Fitting a minibinder to a RinA family transcriptional regulator

This site on a RinA family transcriptional regulator posed a mixed chemical problem. Its helices presented a strip of nonpolar side chains surrounded by lysines, arginines and a few acids, so a binder had to cover greasy surface without leaving buried charges unpaired. The structures and binding outcomes below were all predicted by computer, not measured.

Target sequence: MELAVATKKGVFNRVEAILYCYPQMKKEIQMIRESIMFDKEEIDENTGGGRPSLPGKPTERIATRLAMDKDLEKLERTVKAVEEVYNSLPDEYRRLIQLRYWTSRQYRWEQKMTWERIANELHISRPTVFRMRKEVIEAIAKRLERE

Starting binder, 63 residues: QTITQRLLDALAYPMEANEDDEEDEEEYEEYEGEYGSLTGKERRREIYEDAREFFERMFGRSQ

Co-folded model of the target and the binder:
């Protein structure tokens, strides 16, 4: 017996998680890129006299680099989708994303950004802020389908 | 620590910060009915669980 997994709720949840995680995904991309850059510099410095790889070690190093390349590719596709949608949205929508998903807890005056508070901040009704949220999520979900 | 765990930690932080989000729970149910009828707290827990499955498929095979 196999469960059907593709639901509107599941997609909605996934996109919200991606939005919450977007800042961390940017950090992960930077970390992987720096790791790749370090490996490249180490290889270049050792071209003329580097230590030869022992049996097993070249295999581990290749597997690690392939895993990093795959992780980087997946992160970059996801981040690109979010950024393309974000940059195409009107200012009010972009502010909604920033206030709900990209606000630090450590930001002194923004302790909690409930949807009621966001609606007040944007000078719109609560029904309108939920409609805008849905539009944001659907746009990102649609863009992710193209990846 | 894995990419998946760092992402889940980043997700959990805003979920914890929204502990007092009861007002959203009422409005959330009204406008999220198309996608399901959950309180805001239950909704956030469900998001975390779906995210864990998703990130584990993307970045790892053990967690």
């Amino acid at each position: 017996m196999e469960l059907a997994v593709a639901t509107k709720k599941g997609v909605f949840n996934r996109v919200e998680a991606i939005l919450y995680c977007y800042p961390q995904m940017k950090k992960e991309i930077q970390m992987i890129r720096e790791s790749i850059m370090f490996d490249k510099e180490e290889i270049d410095e050792n071209t003329g006299g580097g230590r030869p790889s022992l049996p097993g070690k070249p295999t581990e190093r290749i597997a690690t680099r392939l895993a990093m390349d795959k992780d980087l590719e997946k992160l970059e596709r996801t981040v690109k989708a979010v950024e393309e949608v974000y940059n195409s949205l009107p200012d009010e929508y972009r502010r909604l994303i920033q206030l709900r998903y990209w606000t630090s807890r450590q930001y002194r005056w923004e302790q909690k950004m409930t949807w009621e508070r966001i609606a007040n901040e944007l000078h719109i009704s609560r029904p309108t802020v939920f409609r805008m949220r849905k539009e944001v999520i659907e746009a990102i979900a649609k863009r992710l389908e193209r990846e | 620590q894995t990419i998946t765990q760092r992402l889940l930690d980043a997700l959990a932080y805003p979920m914890e910060a929204n502990e007092d989000d009861e007002e959203d729970e009422e409005e959330y149910e009204e406008y999220e009915g198309e996608y399901g009828s959950l309180t805001g707290k239950e909704r956030r827990r469900e998001i975390y669980e779906d995210a864990r499955e998703f990130f584990e498929r993307m970045f790892g095979r053990s967690q």

The binder's first helix laid L7 and L11 around target C21, and its second put F54, F55 and F59 against target I18, M25 and L75, respectively. Acidic loops and strands ran between the helices. Each mutant was compared with the reference, meaning the best design up to then.

Given L7T, Y35I, E46S and F55N, the first mutant was expected to bind far more weakly than the starting design. Binder L7 and F55 had both covered target C21 and M25, while Y35 lay against target K9 and E46 paired with its charge. The mutant could not be placed reliably, so its contacts were unknown. Making two nonpolar residues at one patch smaller and polar was a plausible cause.

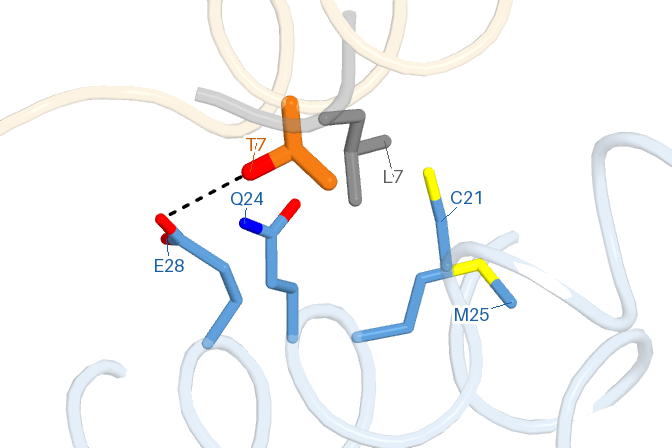
L7T beside target C21, Q24, M25 and E28, with the old side chain gray, the new one orange and target residues blue. These views use one predicted model apiece and draw its polar contacts as dashes; the text follows the consensus of the predictions, so the two can differ.

It seemed from the prediction that Y13E, P14S, Y31Q and R43Y left affinity higher. Binder R43 had paired with target E16 but sat near the positive R133. Tyrosine hydrogen-bonded to both, presumably easing repulsion. Binder E13 formed a salt bridge with target R105, Q31 reached target F130, and S14 stayed against target Y20. No single mutation could claim the gain, and all four were carried into the new reference.

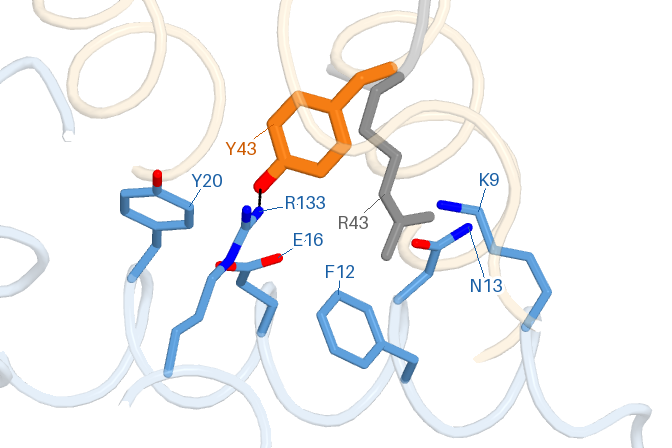
R43Y among target F12, N13, E16 and R133.

The D20N, D21E, D50T and S62A mutant showed essentially unchanged predicted binding. Binder N20 lost a salt bridge to target K112, and T50 touched target N13 and R14 without aspartate's hydrogen bond to N13. Neither polar link appeared essential.

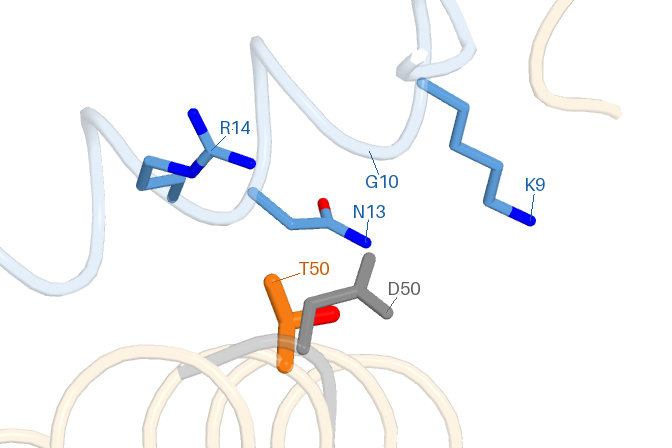
D50T near target N13 and R14.

Incorporating N18Q, S37W, A51L and F55V was predicted to reduce affinity sharply. Binder Q18 gained hydrogen bonds to target Y20 and R100, and L51 met target A17. However, V55 no longer reached target C21 and M25, and binder L7 also lost C21. Uncovering that patch may have outweighed the additions.

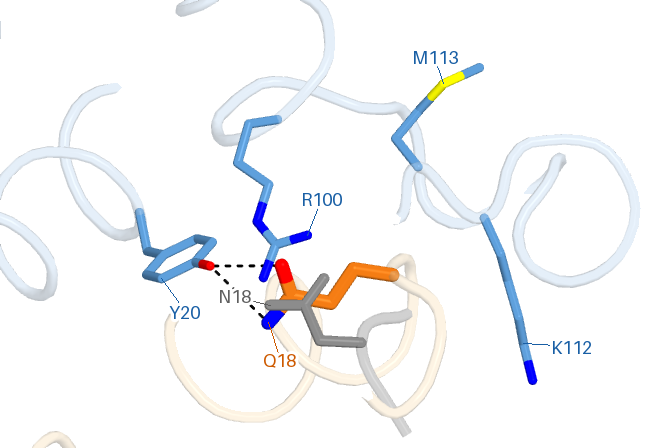
N18Q near target Y20 and R100.

With L11R, L38I, E46K and F55Y installed, the design was modelled as a far inferior binder, and its pose shifted. Binder Y55 hydrogen-bonded to the backbone of target A17 but lost M25, while R11 brought a charge against target A17 and Y20. Binder K46 gave up the salt bridge to target K9, and I38 lost contact. Any of these could have hurt.

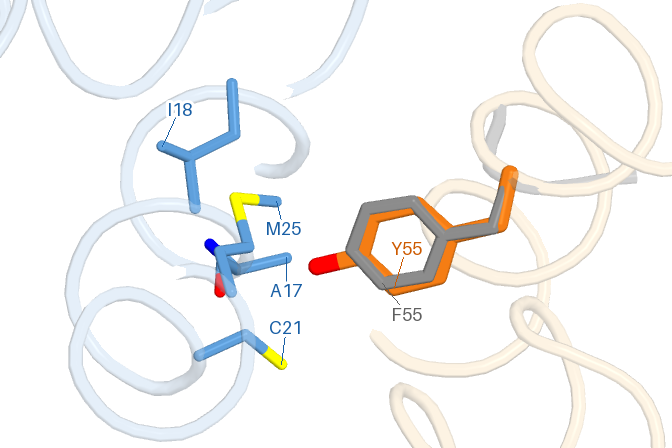
F55Y beside target A17, I18, C21 and M25.

M15L, Y35F, G36S and M58Q probably improved binding, going by the prediction, and this mutant became the reference. Binder G36 had only grazed target K9, whereas serine rested against it and made a hydrogen bond. Binder L15 still met target Y20, and Q58 kept the backbone hydrogen bond to target K74. Binder F35 left the surface around target K8, F12 and E138, which binder Y28 occupied in this model, so the gain may have involved a wider rearrangement.

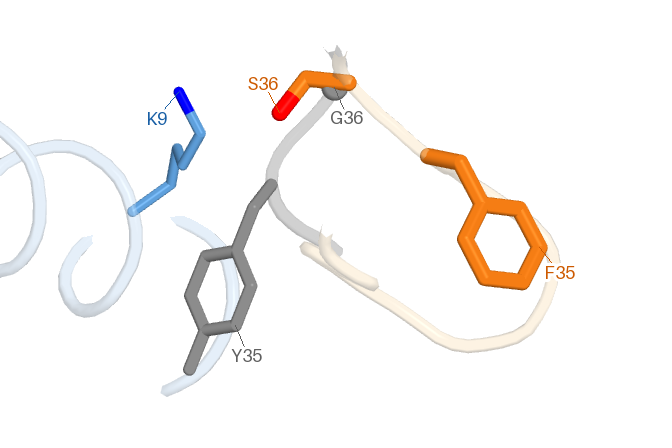
Y35F and G36S near target K9, with the old binder laid onto the new pose.

Given E13Y, E23W, Q31E and F59H, the next mutant was expected to roughly equal the reference in binding. Binder W23 replaced an acid near target E116 and spread across target W115, V129 and F130, yet the extra contact brought no net gain. Binder H59 kept a ring against target L75 and hydrogen-bonded to target D71, possibly standing in for phenylalanine.

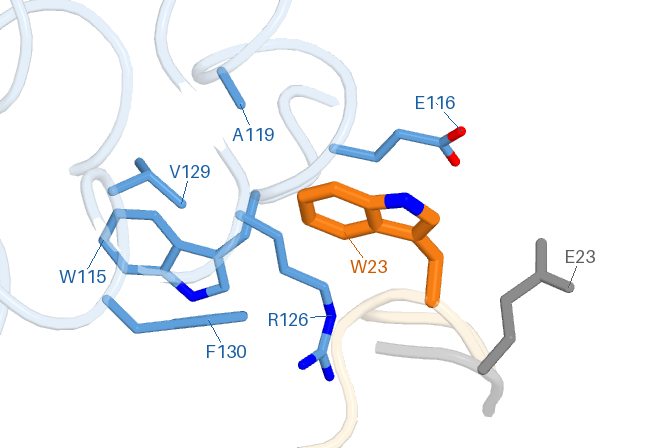
E23W among target W115, E116, R126 and F130.

It seemed that D20K, Y28F, S37V and F54L left computed affinity about where it was. Binder K20 lost the salt bridge to target R100, and F28, lacking a hydroxyl, lost the hydrogen bond to target E138. The pose shifted, but binder L54 still covered target R14 and I18, suggesting that this position did not require a ring.

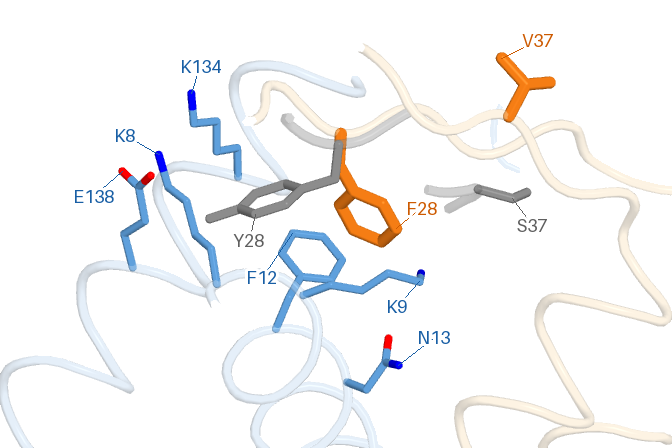
Y28F and S37V near target K9, F12, K134 and E138.

The E13Y, N18F, L38K and Y43R mutant showed much the same modelled binding, again in a shifted pose. Binder F18 exchanged hydrogen bonds with target R100 for packing across R100, M113 and T114. Binder K38 sat near target K9, and R43 was back beside target R133. The contacts did not explain why these like charges were tolerated. Since positions 13 and 43 had both reverted, neither earlier mutation looked indispensable here.

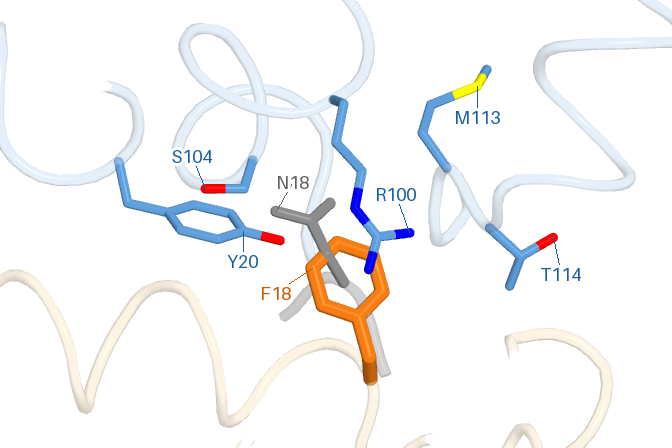
N18F beside target R100, M113 and T114.

Incorporating D24E, E29D, L38Q and I47L was not predicted to alter affinity appreciably. Binder L47 covered target N13, E16, A17 and Y20 just as its isomer had. The longer acid at binder position 24 paired with target R100 instead of R126, perhaps an even trade.

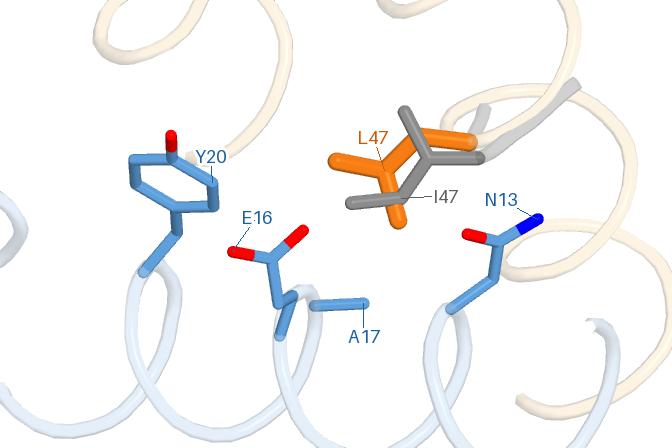
I47L against target N13, E16, A17 and Y20.

With E26K, E46D, I47K and D50L installed, the design was computed to be a roughly equivalent binder. In a shifted pose, binder K26 lost target F130 and K134, while K47 traded some packing for a salt bridge to target E16, which may have compensated. Binder D46 still paired with target K9, and L50 touched target N13 without a hydrogen bond.

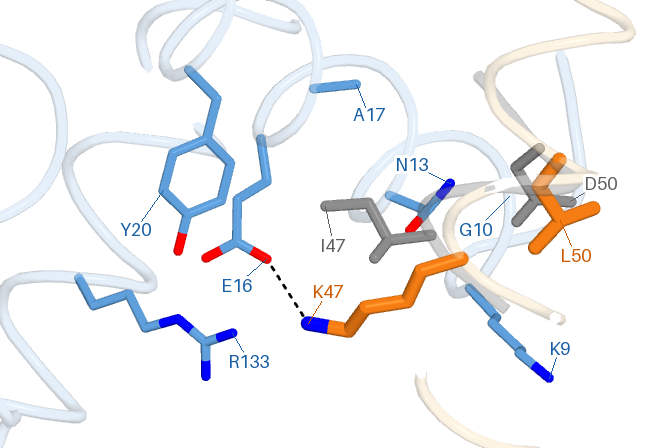
I47K and D50L near target N13, E16 and R133.

L11V, E27Q, E30F and F59K probably impaired binding, according to the model. Binder F59 had rested on target D71, K74 and L75, but lysine found no lasting contact there, despite the nearby acid. The shorter V11 lost target Y20, and Q27 lost a backbone hydrogen bond to target K134. Binder F30 spread over target K8, K9 and F12, apparently too little to make up the difference.

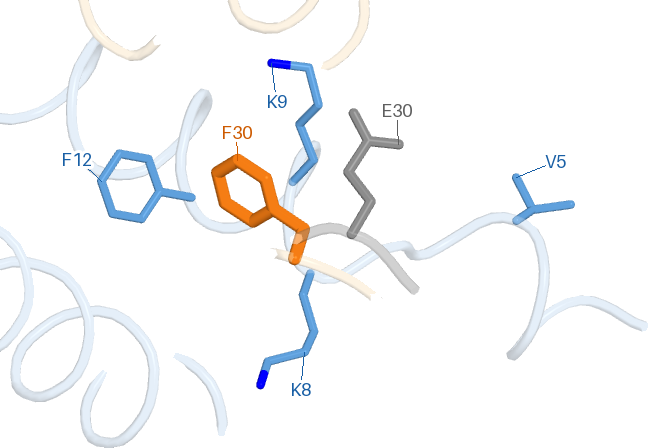
E30F beside target V5, K8, K9 and F12.

Given D20E, Y28F, F54Y and R57E, binding was expected to stay level with the reference. Binder Y54 kept target R14 and I18, and E57 removed a positive charge from beside target R14. Binder E20 switched from target R100 to K112, and F28 moved to target R126, suggesting that the connecting segment had several comparable arrangements.

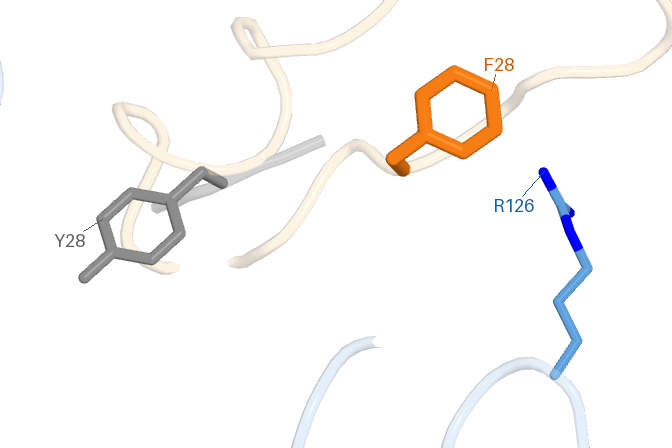
Y28F near target R126, with the old binder laid onto the new pose.

It seemed that E19K, E46D, I47F and F55M left predicted affinity lower. Binder K19 lost target K112, but D46, F47 and M55 all kept their predecessors' partners, so the contacts explained little. Flexible methionine may have fitted target C21 and M25 less snugly than a ring, though the bulkier F47 or the charge reversal could also have contributed.

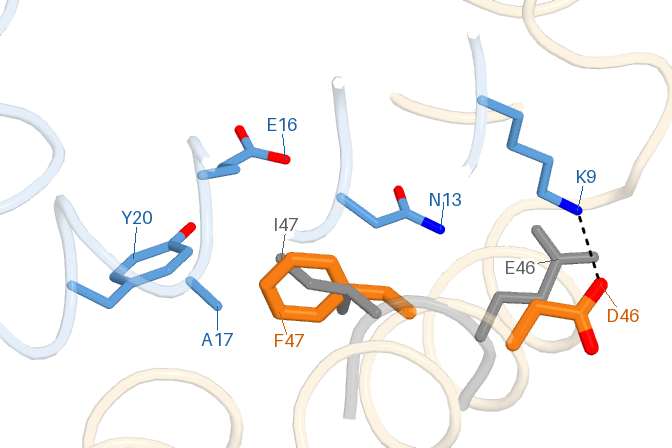
I47F and E46D near target K9, N13, E16 and Y20.

The R6K, E13K, E26S and F59M mutant showed reduced binding in the prediction, and the pose moved. Binder K6 preserved the salt bridge to target E28, but M59 held only target L75, losing D71 and K74. Binder K13 left target R105, and S26 left target F130 and K134. Thinner packing and the loss of acids facing a basic surface were both plausible causes.

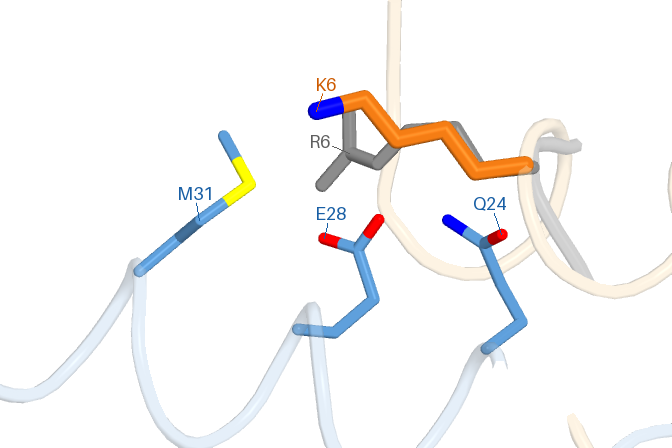
R6K beside target Q24, E28 and M31.

Incorporating A17Q, E23Y, E46D and D50S made no clear difference to computed affinity. Binder Q17 lost target R108, Y23 made no lasting contact, and S50 only brushed target N13, while D46 kept its salt bridge to target K9. The lost contacts appeared to matter little.

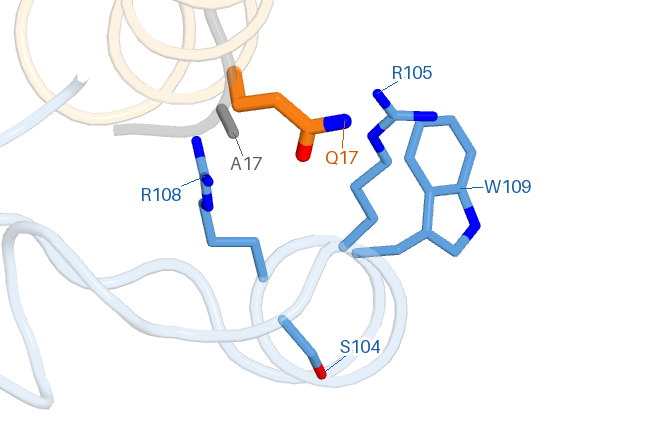
A17Q near target R105 and R108.

The best design overall was the sixth mutant, which carried Y13E, P14S, Y31Q and R43Y together with M15L, Y35F, G36S and M58Q. It was predicted to bind far better than the start, with a confidently modelled interface.

Final sequence: QTITQRLLDALAESLEANEDDEEDEEEYEEQEGEFSSLTGKEYRREIYEDAREFFERQFGRSQ

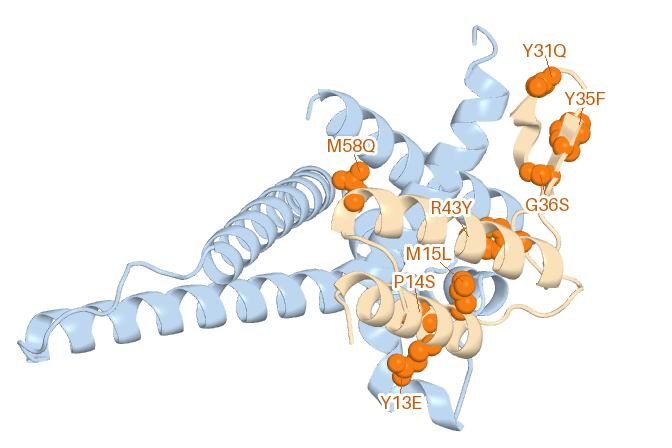
The final complex, with the target pale blue, the binder pale orange and side chains that differ from the start as orange spheres.

The predictions favored, above all, an intact nonpolar face on the binder's two helices: L7 and F55 over target C21 and M25, L11 on target A17 and Y20, and a ring at position 59 against target D71 and L75. Every mutant that changed binder position 7, 11 or 55 was predicted to bind worse, although none changed it alone. At binder position 59, histidine was tolerated, whereas lysine and methionine accompanied losses. Position 54 accepted leucine or tyrosine, and position 50 took varied side chains.

Around that face, the favored design offered polar partners to the target's charges: R6 for target E28, Y43 for target E16 and R133, and S36 and an acid at position 46 for target K9. Its acidic loop faced target R100, R126 and K134, though individual contacts there appeared exchangeable. The predictions argued against shrinking the central leucines and F55, putting charge into the nonpolar face, or counting on extra contacts at the rim to repay lost packing in the middle.